# Swapping residues in a nanobody against ribosome-binding factor A

A leucine on one helix of the target, ribosome-binding factor A from Fokinia, lay beneath a cluster of the starting nanobody's CDR2 side chains. Elsewhere in the site, acidic loop residues paired with positive charges on the binder. All structures and binding outcomes here were computed, and none was measured.

Target: MYNHYFKGQAPSNRQAMLAKAIRNEIALLAVRGELLEYGISGEEVTITGSNISRDLKNASVFVHINNFLNSKDSKENGNSAPYDLLLKNFENAKHFIRSKICAAMSMRYVPQLYFKRDHSIDALHEIDVVIRSLSN

Starting nanobody: EVQLVESGGGLVQAGGSLRLSCVASGIDISNHRMAWYRQPPGNERDWVATIMGFTTIEADSVKGRFTVSRDNAKNTLYLQMNSLEPEDTATYYCWDHKTNIWGQGTLVTVSS

Folding the sequences together gives this model.
């Protein structure tokens, strides 16, 4: 059953505005240090975007660890470990984040938040590294 | 100057326990992603465990036996090692992601 993929056309203005506002609010929490007790540092982490469902009840929030591919703990035996920890920390912070969004945006109902790794930035870095190594 | 200093290594019998400490000076590590690595004699440095905030993850080879913790008031990272095996013999290093600084290491020798 794939009826919903035709409803996945470009988001409505309301979906786009709400997604942008949610991403911005979470980014502000991180920059202000309000997520530090959950192990989420605004210096290490970027909130790269969000998508919101057509019924406005579910939001995917994309996160990136800055300079991850150059980190010593990105590739060895625990190659996904930093992202596993980051996503667990966001899940632990989820109710706090939703309450802050509720207050900041005067929302009666805040979407459920699903935190996910943003792979697109990692792919661009890998391509750039390869290009630079070839130009030597 | 920023330093990480490991301690608590030594000789221990198989099945025994040790707790390693990594004391940071010149920098506050409270919110840093940090890790423990180990280098067995004649081998490469292997990842052991990572801490971010209060959450931790351990390598499969040590999961259930080693526990990472941090005492922010003492600016110290810990590695509790239980049920030690001869294969755990290595020099143990702490590493701070933000500064990319390593400690000088502490030797753990596990005898059978």
């Amino acid at each position: 059953m794939y009826n919903h993929y035709f409803k996945g056309q470009a988001p409505s203005n309301r979906q786009a505005m709400l997604a942008k506002a949610i991403r911005n609010e979470i980014a502000l929490l991180a920059v202000r240090g309000e997520l530090l007790e959950y192990g989420i540092s605004g210096e290490e982490v970027t909130i790269t975007g969000s998508n919101i469902s057509r019924d406005l009840k579910n939001a995917s929030v994309f996160v990136h660890i800055n300079n991850f591919l150059n980190s010593k703990d990105s590739k060895e035996n625990g190659n996904s470990a930093p992202y596993d920890l980051l996503l667990k920390n966001f899940e632990n912070a989820k109710h706090f984040i939703r309450s802050k969004i509720c207050a900041a945006m005067s929302m009666r109902y805040v979407p459920q938040l699903y935190f996910k790794r943003d792979h697109s930035i990692d792919a661009l870095h890998e391509i750039d590294v390869v290009i630079r190594s070839l130009s030597n | 100057e920023v330093q990480l200093v490991e301690s608590g290594g030594g000789l221990v019998q198989a099945g025994g326990s040790l707790r390693l400490s990594c004391v940071a000076s010149g920098i506050d590590i409270s919110n840093h992603r940090m890790a423990w690595y180990r280098q067995p004699p004649g081998n490469e440095r292997d990842w052991v465990a990572t801490i971010m905030g209060f959450t931790t993850i351990e390598a499969d080879s040590v999961k259930g036996r080693f526990t990472v913790s941090r005492d922010n008031a003492k600016n110290t990272l810990y590695l509790q090692m239980n049920s030690l095996e001869p294969e755990d013999t290595a020099t143990y290093y702490c590493w701070d992601h933000k500064t990319n600084i390593w400690g000088q290491g502490t030797l753990v020798t596990v005898s059978s």

Numbering runs sequentially along each chain, without an antibody scheme. Each round changed the baseline, the best design up to that point, and was compared with it.

## Round 1: K98L

K98L, in CDR3, made predicted affinity fall sharply. The lysine had formed a salt bridge with target E43, which uncharged leucine cannot do. The variant had no reliable pose, and losing that charge pair was a likely cause.

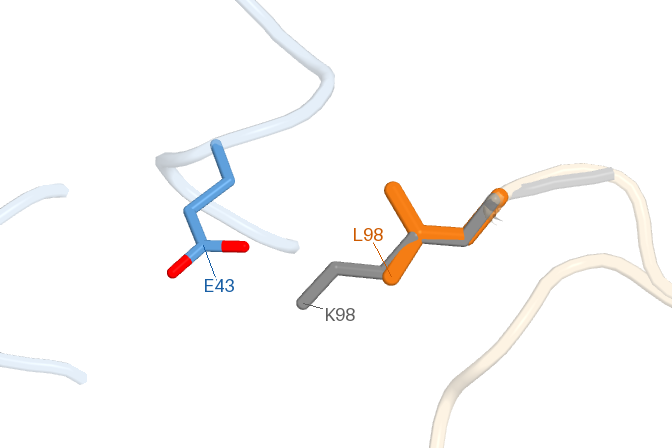
K98L overlaid on the earlier pose near target E43, with the old side chain gray, the new one orange and target residues blue. Throughout, dashed lines are the polar contacts of just the one model drawn; the text counts only contacts that most of the models share.

## Round 2: M52F

M52F, in CDR2, was predicted to bind far worse. Methionine had rested against target P82, L85 and L86, while its backbone hydrogen-bonded to N89. No convincing pose emerged with phenylalanine, perhaps because a rigid ring could not follow a surface that suited a flexible chain.

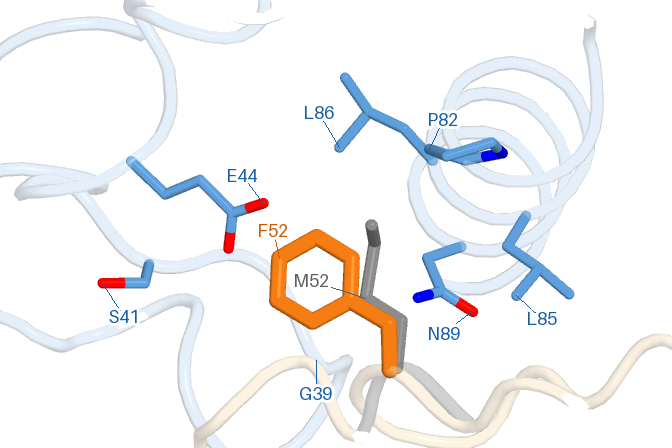
M52F overlaid on the earlier pose, with target P82, L85, L86 and N89.

## Round 3: T55L

The predicted effect of T55L was strongly negative. This CDR2 threonine had lain against target K88 and N89 and hydrogen-bonded to the latter. Leucine is larger and has no hydroxyl, and either difference could explain why the variant's placement was uncertain.

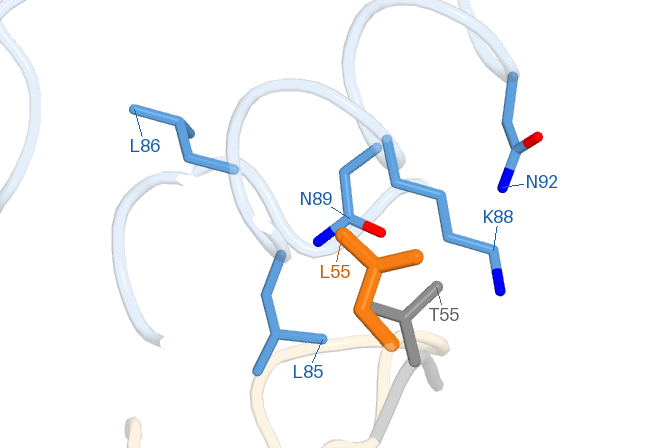
T55L overlaid on the earlier pose, with target K88 and N89.

## Round 4: T50V

T50V, also in CDR2, ranked much lower. Threonine had touched target L85, seemingly a good partner for the similarly shaped valine, yet no dependable pose resulted. The contacts did not explain this.

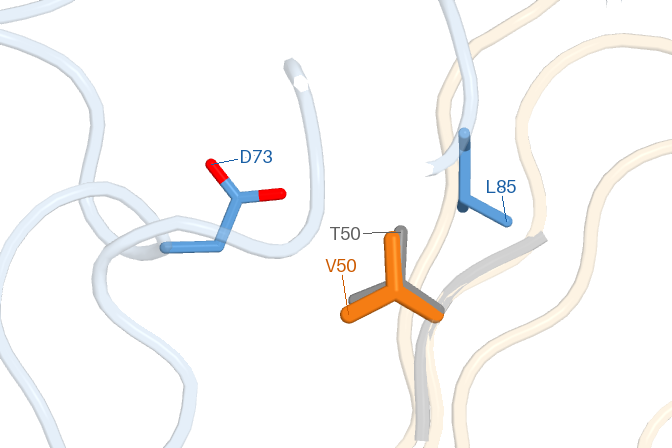
T50V overlaid on the earlier pose, with target D73 and L85.

## Round 5: F54G

F54G was predicted to destabilize the complex severely. The CDR2 phenylalanine had only grazed target E37, so there was little contact to lose. Glycine may instead have loosened the loop, and the variant could not be placed with confidence.

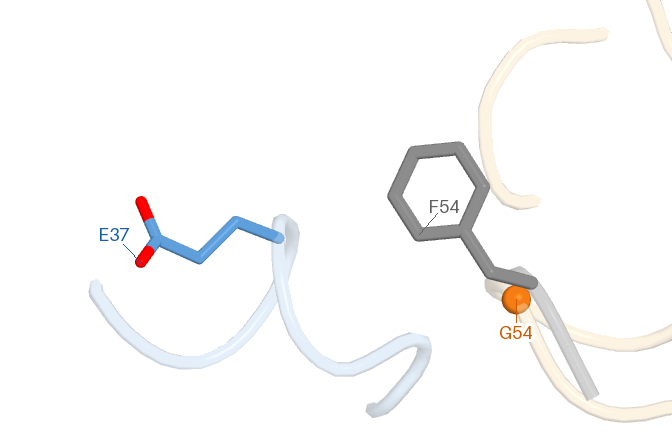
F54G overlaid on the earlier pose near target E37.

## Round 6: I57V

With I57V, predicted affinity fell. Isoleucine in CDR2 had covered target A81 and L85. Valine, one carbon shorter, probably reached this nonpolar patch less well, though its pose was too uncertain to tell.

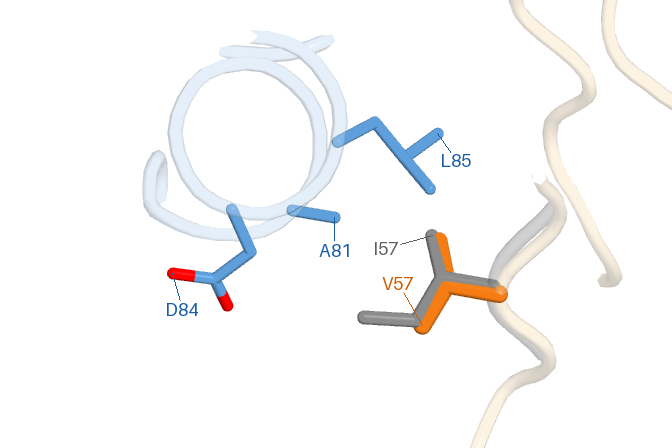
I57V with target A81, D84 and L85.

## Round 7: G53L

G53L had a large negative predicted effect. The CDR2 glycine had just brushed target G39, and leucine yielded no trustworthy pose. There may have been no room for a side chain, or the turn may have needed glycine's backbone freedom.

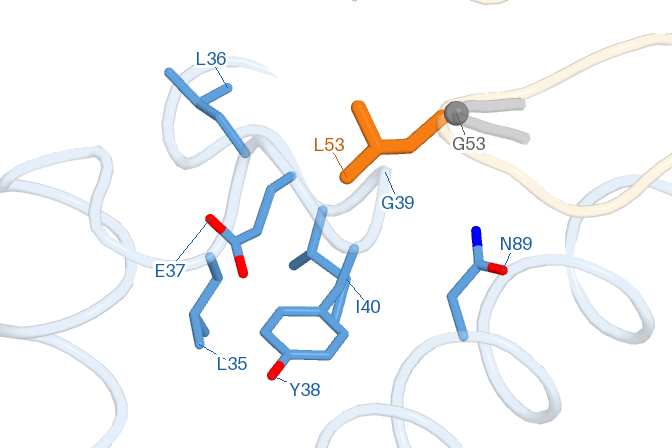
G53L overlaid on the earlier pose, with target L36, E37, G39 and N89.

## Round 8: F54W

F54W ranked far below the baseline. Phenylalanine's marginal contact with target E37 gave way to an unreliable pose. Since both glycine and tryptophan fared badly, the position might have needed a side chain of moderate size.

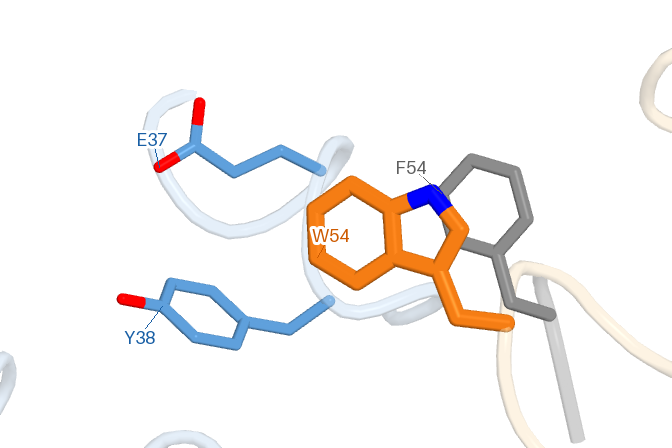
F54W with target E37 and Y38.

## Round 9: F54M

F54M left predicted affinity about level. Methionine made no lasting target contact in place of the light touch on E37, while binder framework residue Y37 picked up target E76. The aromatic ring appeared dispensable, but the starting design remained the baseline.

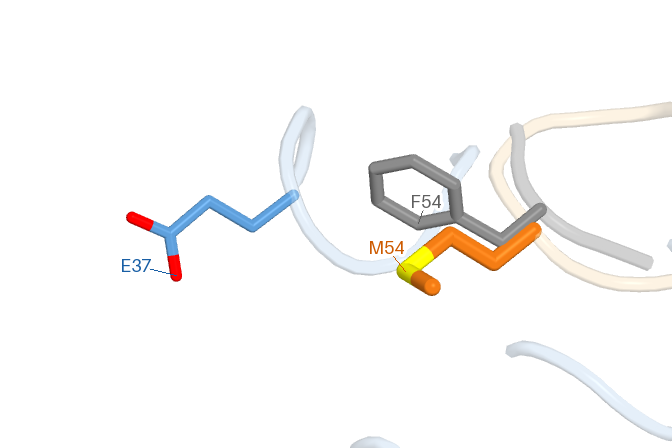
F54M near target E37.

## Round 10: N31Y

N31Y, in CDR1, raised predicted affinity. Asparagine had contacted target L36 alone, whereas tyrosine lay against both L36 and E37. Its broad ring plausibly covered more of this helical surface, and the swap entered the baseline.

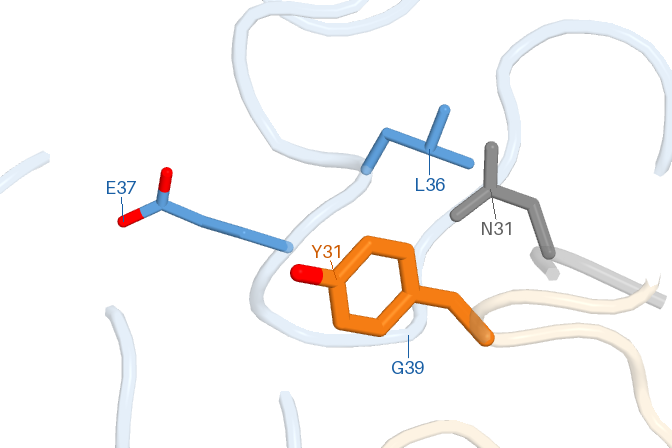
N31Y with target L36, E37 and G39.

## Round 11: R33V

R33V, also in CDR1, was predicted to stabilize the complex. Arginine had formed salt bridges with target E44 and D73 and touched P82. Valine kept only P82, and the pose shifted.

Binder T50 gained target A81, binder W95 moved from target K72 and D73 to L69, and binder H97 hydrogen-bonded to the L69 backbone. Binder Y31 lost target E37. Salt bridges carry a cost in displaced water, so the new packing may have been worth more than the lost charge pairs. The swap was carried forward with N31Y.

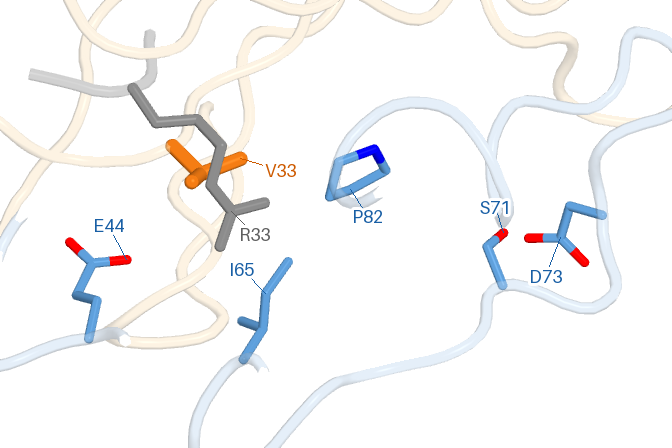
R33V with target E44, D73 and P82.

## Round 12: H97V

H97V was predicted to bind worse. The CDR3 histidine had leaned on target L69 and hydrogen-bonded to its backbone. Valine touched target F68 instead, and binder Y37 gained target S71, but these apparently did not replace the polar link.

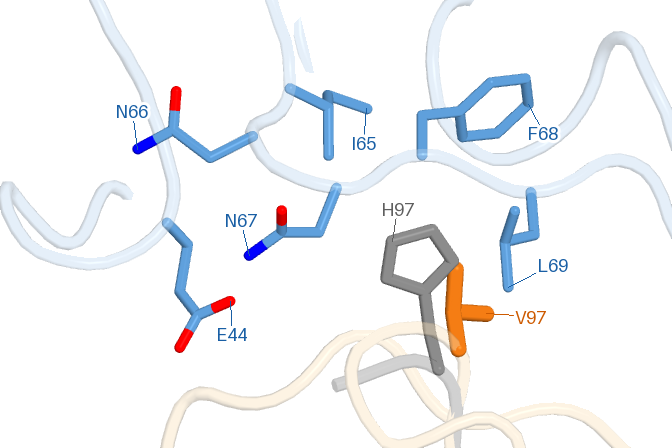
H97V with target F68 and L69.

## Round 13: T99R

The predicted effect of T99R was neutral. Neither threonine nor arginine at this CDR3 position held a steady target contact, so the added charge presumably had no partner. The baseline kept threonine.

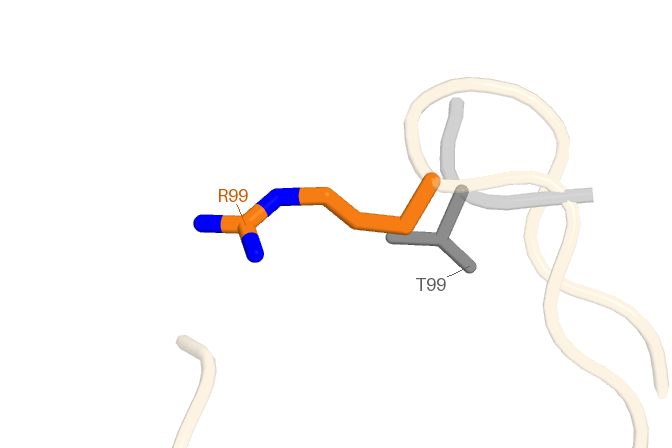
T99R, with no target residue close enough to draw.

## Round 14: H32K

H32K, in CDR1, ranked much lower. Histidine had scarcely met target E44, while lysine formed a salt bridge with it, and binder Y37 gained target S71 and S74. However, binder K98 lost its bridge to target E43, and binder M52 and W95 lost target P82 and L69, respectively. The new charge pair seemed to cost more than it supplied.

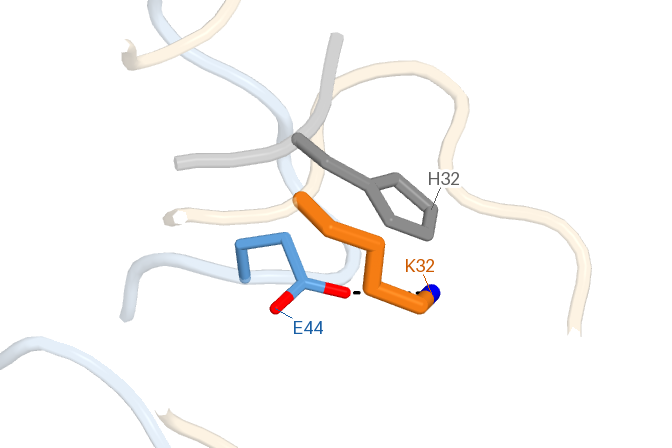
H32K with target E44.

## Round 15: F54N

F54N ranked about even with the baseline and was not kept. Asparagine gave up the faint contact with target E37, and binder Y37 gained target S71. Like methionine, it suggested that a midsized side chain, polar or not, sufficed here.

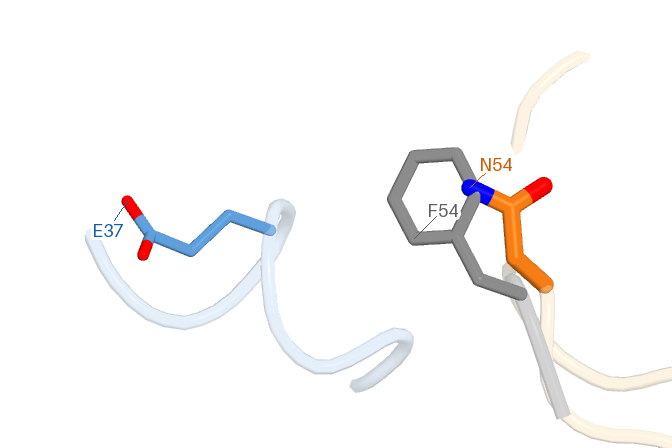
F54N near target E37.

## Round 16: H32K/V33L

With H32K/V33L, predicted affinity rose. Where histidine had only skimmed target E44, lysine now lay along S41 and E44 and formed a salt bridge with E43. Leucine kept valine's contact with target P82 and added a backbone hydrogen bond to E44.

Binder D46 gained a hydrogen bond to the backbone of target K75. Binder M52, H97 and K98 lost packing against target P82, L69 and E44, respectively, but K98 kept its bridge to E43.

Given round 14, leucine may have seated the loop so that lysine fitted. V33L was never tried alone, so the gain belonged to the pair, and both swaps were kept.

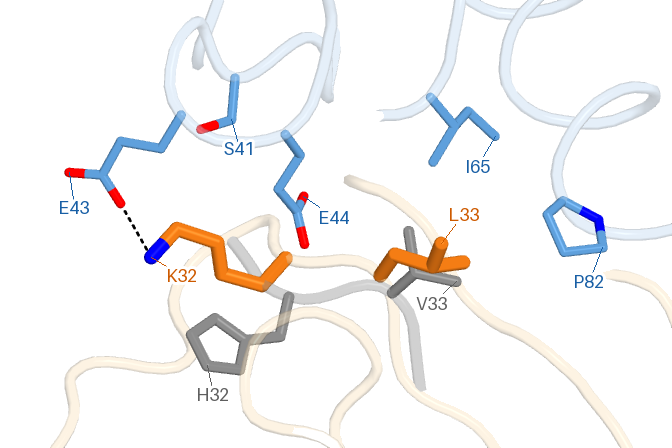
H32K/V33L with target S41, E43, E44 and P82.

## The resulting nanobody

The best design carried N31Y/H32K/R33L. It ranked far above the start, with a confidently predicted interface.

Final nanobody: EVQLVESGGGLVQAGGSLRLSCVASGIDISYKLMAWYRQPPGNERDWVATIMGFTTIEADSVKGRFTVSRDNAKNTLYLQMNSLEPEDTATYYCWDHKTNIWGQGTLVTVSS

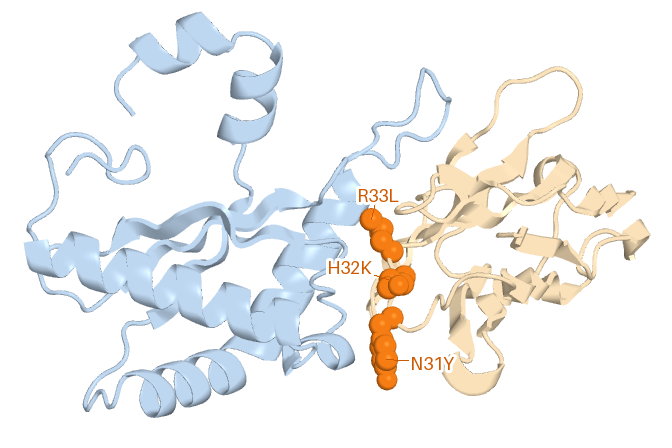
The final complex, with the target pale blue, the binder pale orange and side chains that differ from the start as orange spheres.

## What this target wants

The predictions favored keeping CDR2 fitted to the target helix bearing A81, L85, L86 and N89. That meant flexible methionine at binder position 52, isoleucine at 57, threonine at 50, hydrogen-bonding threonine at 55 and glycine at 53.

In CDR1, they favored tyrosine at 31 against target L36 and E37, and an aliphatic residue at 33 against P82. Target E43 was best served by lysine at binder position 98, joined by lysine at 32 when leucine followed it. Histidine at 97 supplied a hydrogen bond to the target's L69 backbone.

They disfavored extra bulk at binder positions 52, 53 and 55, valine at 50, 57 or 97, leucine at 98, glycine or tryptophan at 54, and lysine at 32 beside valine at 33. Midsized replacements at 54 and arginine at 99 offered no predicted gain.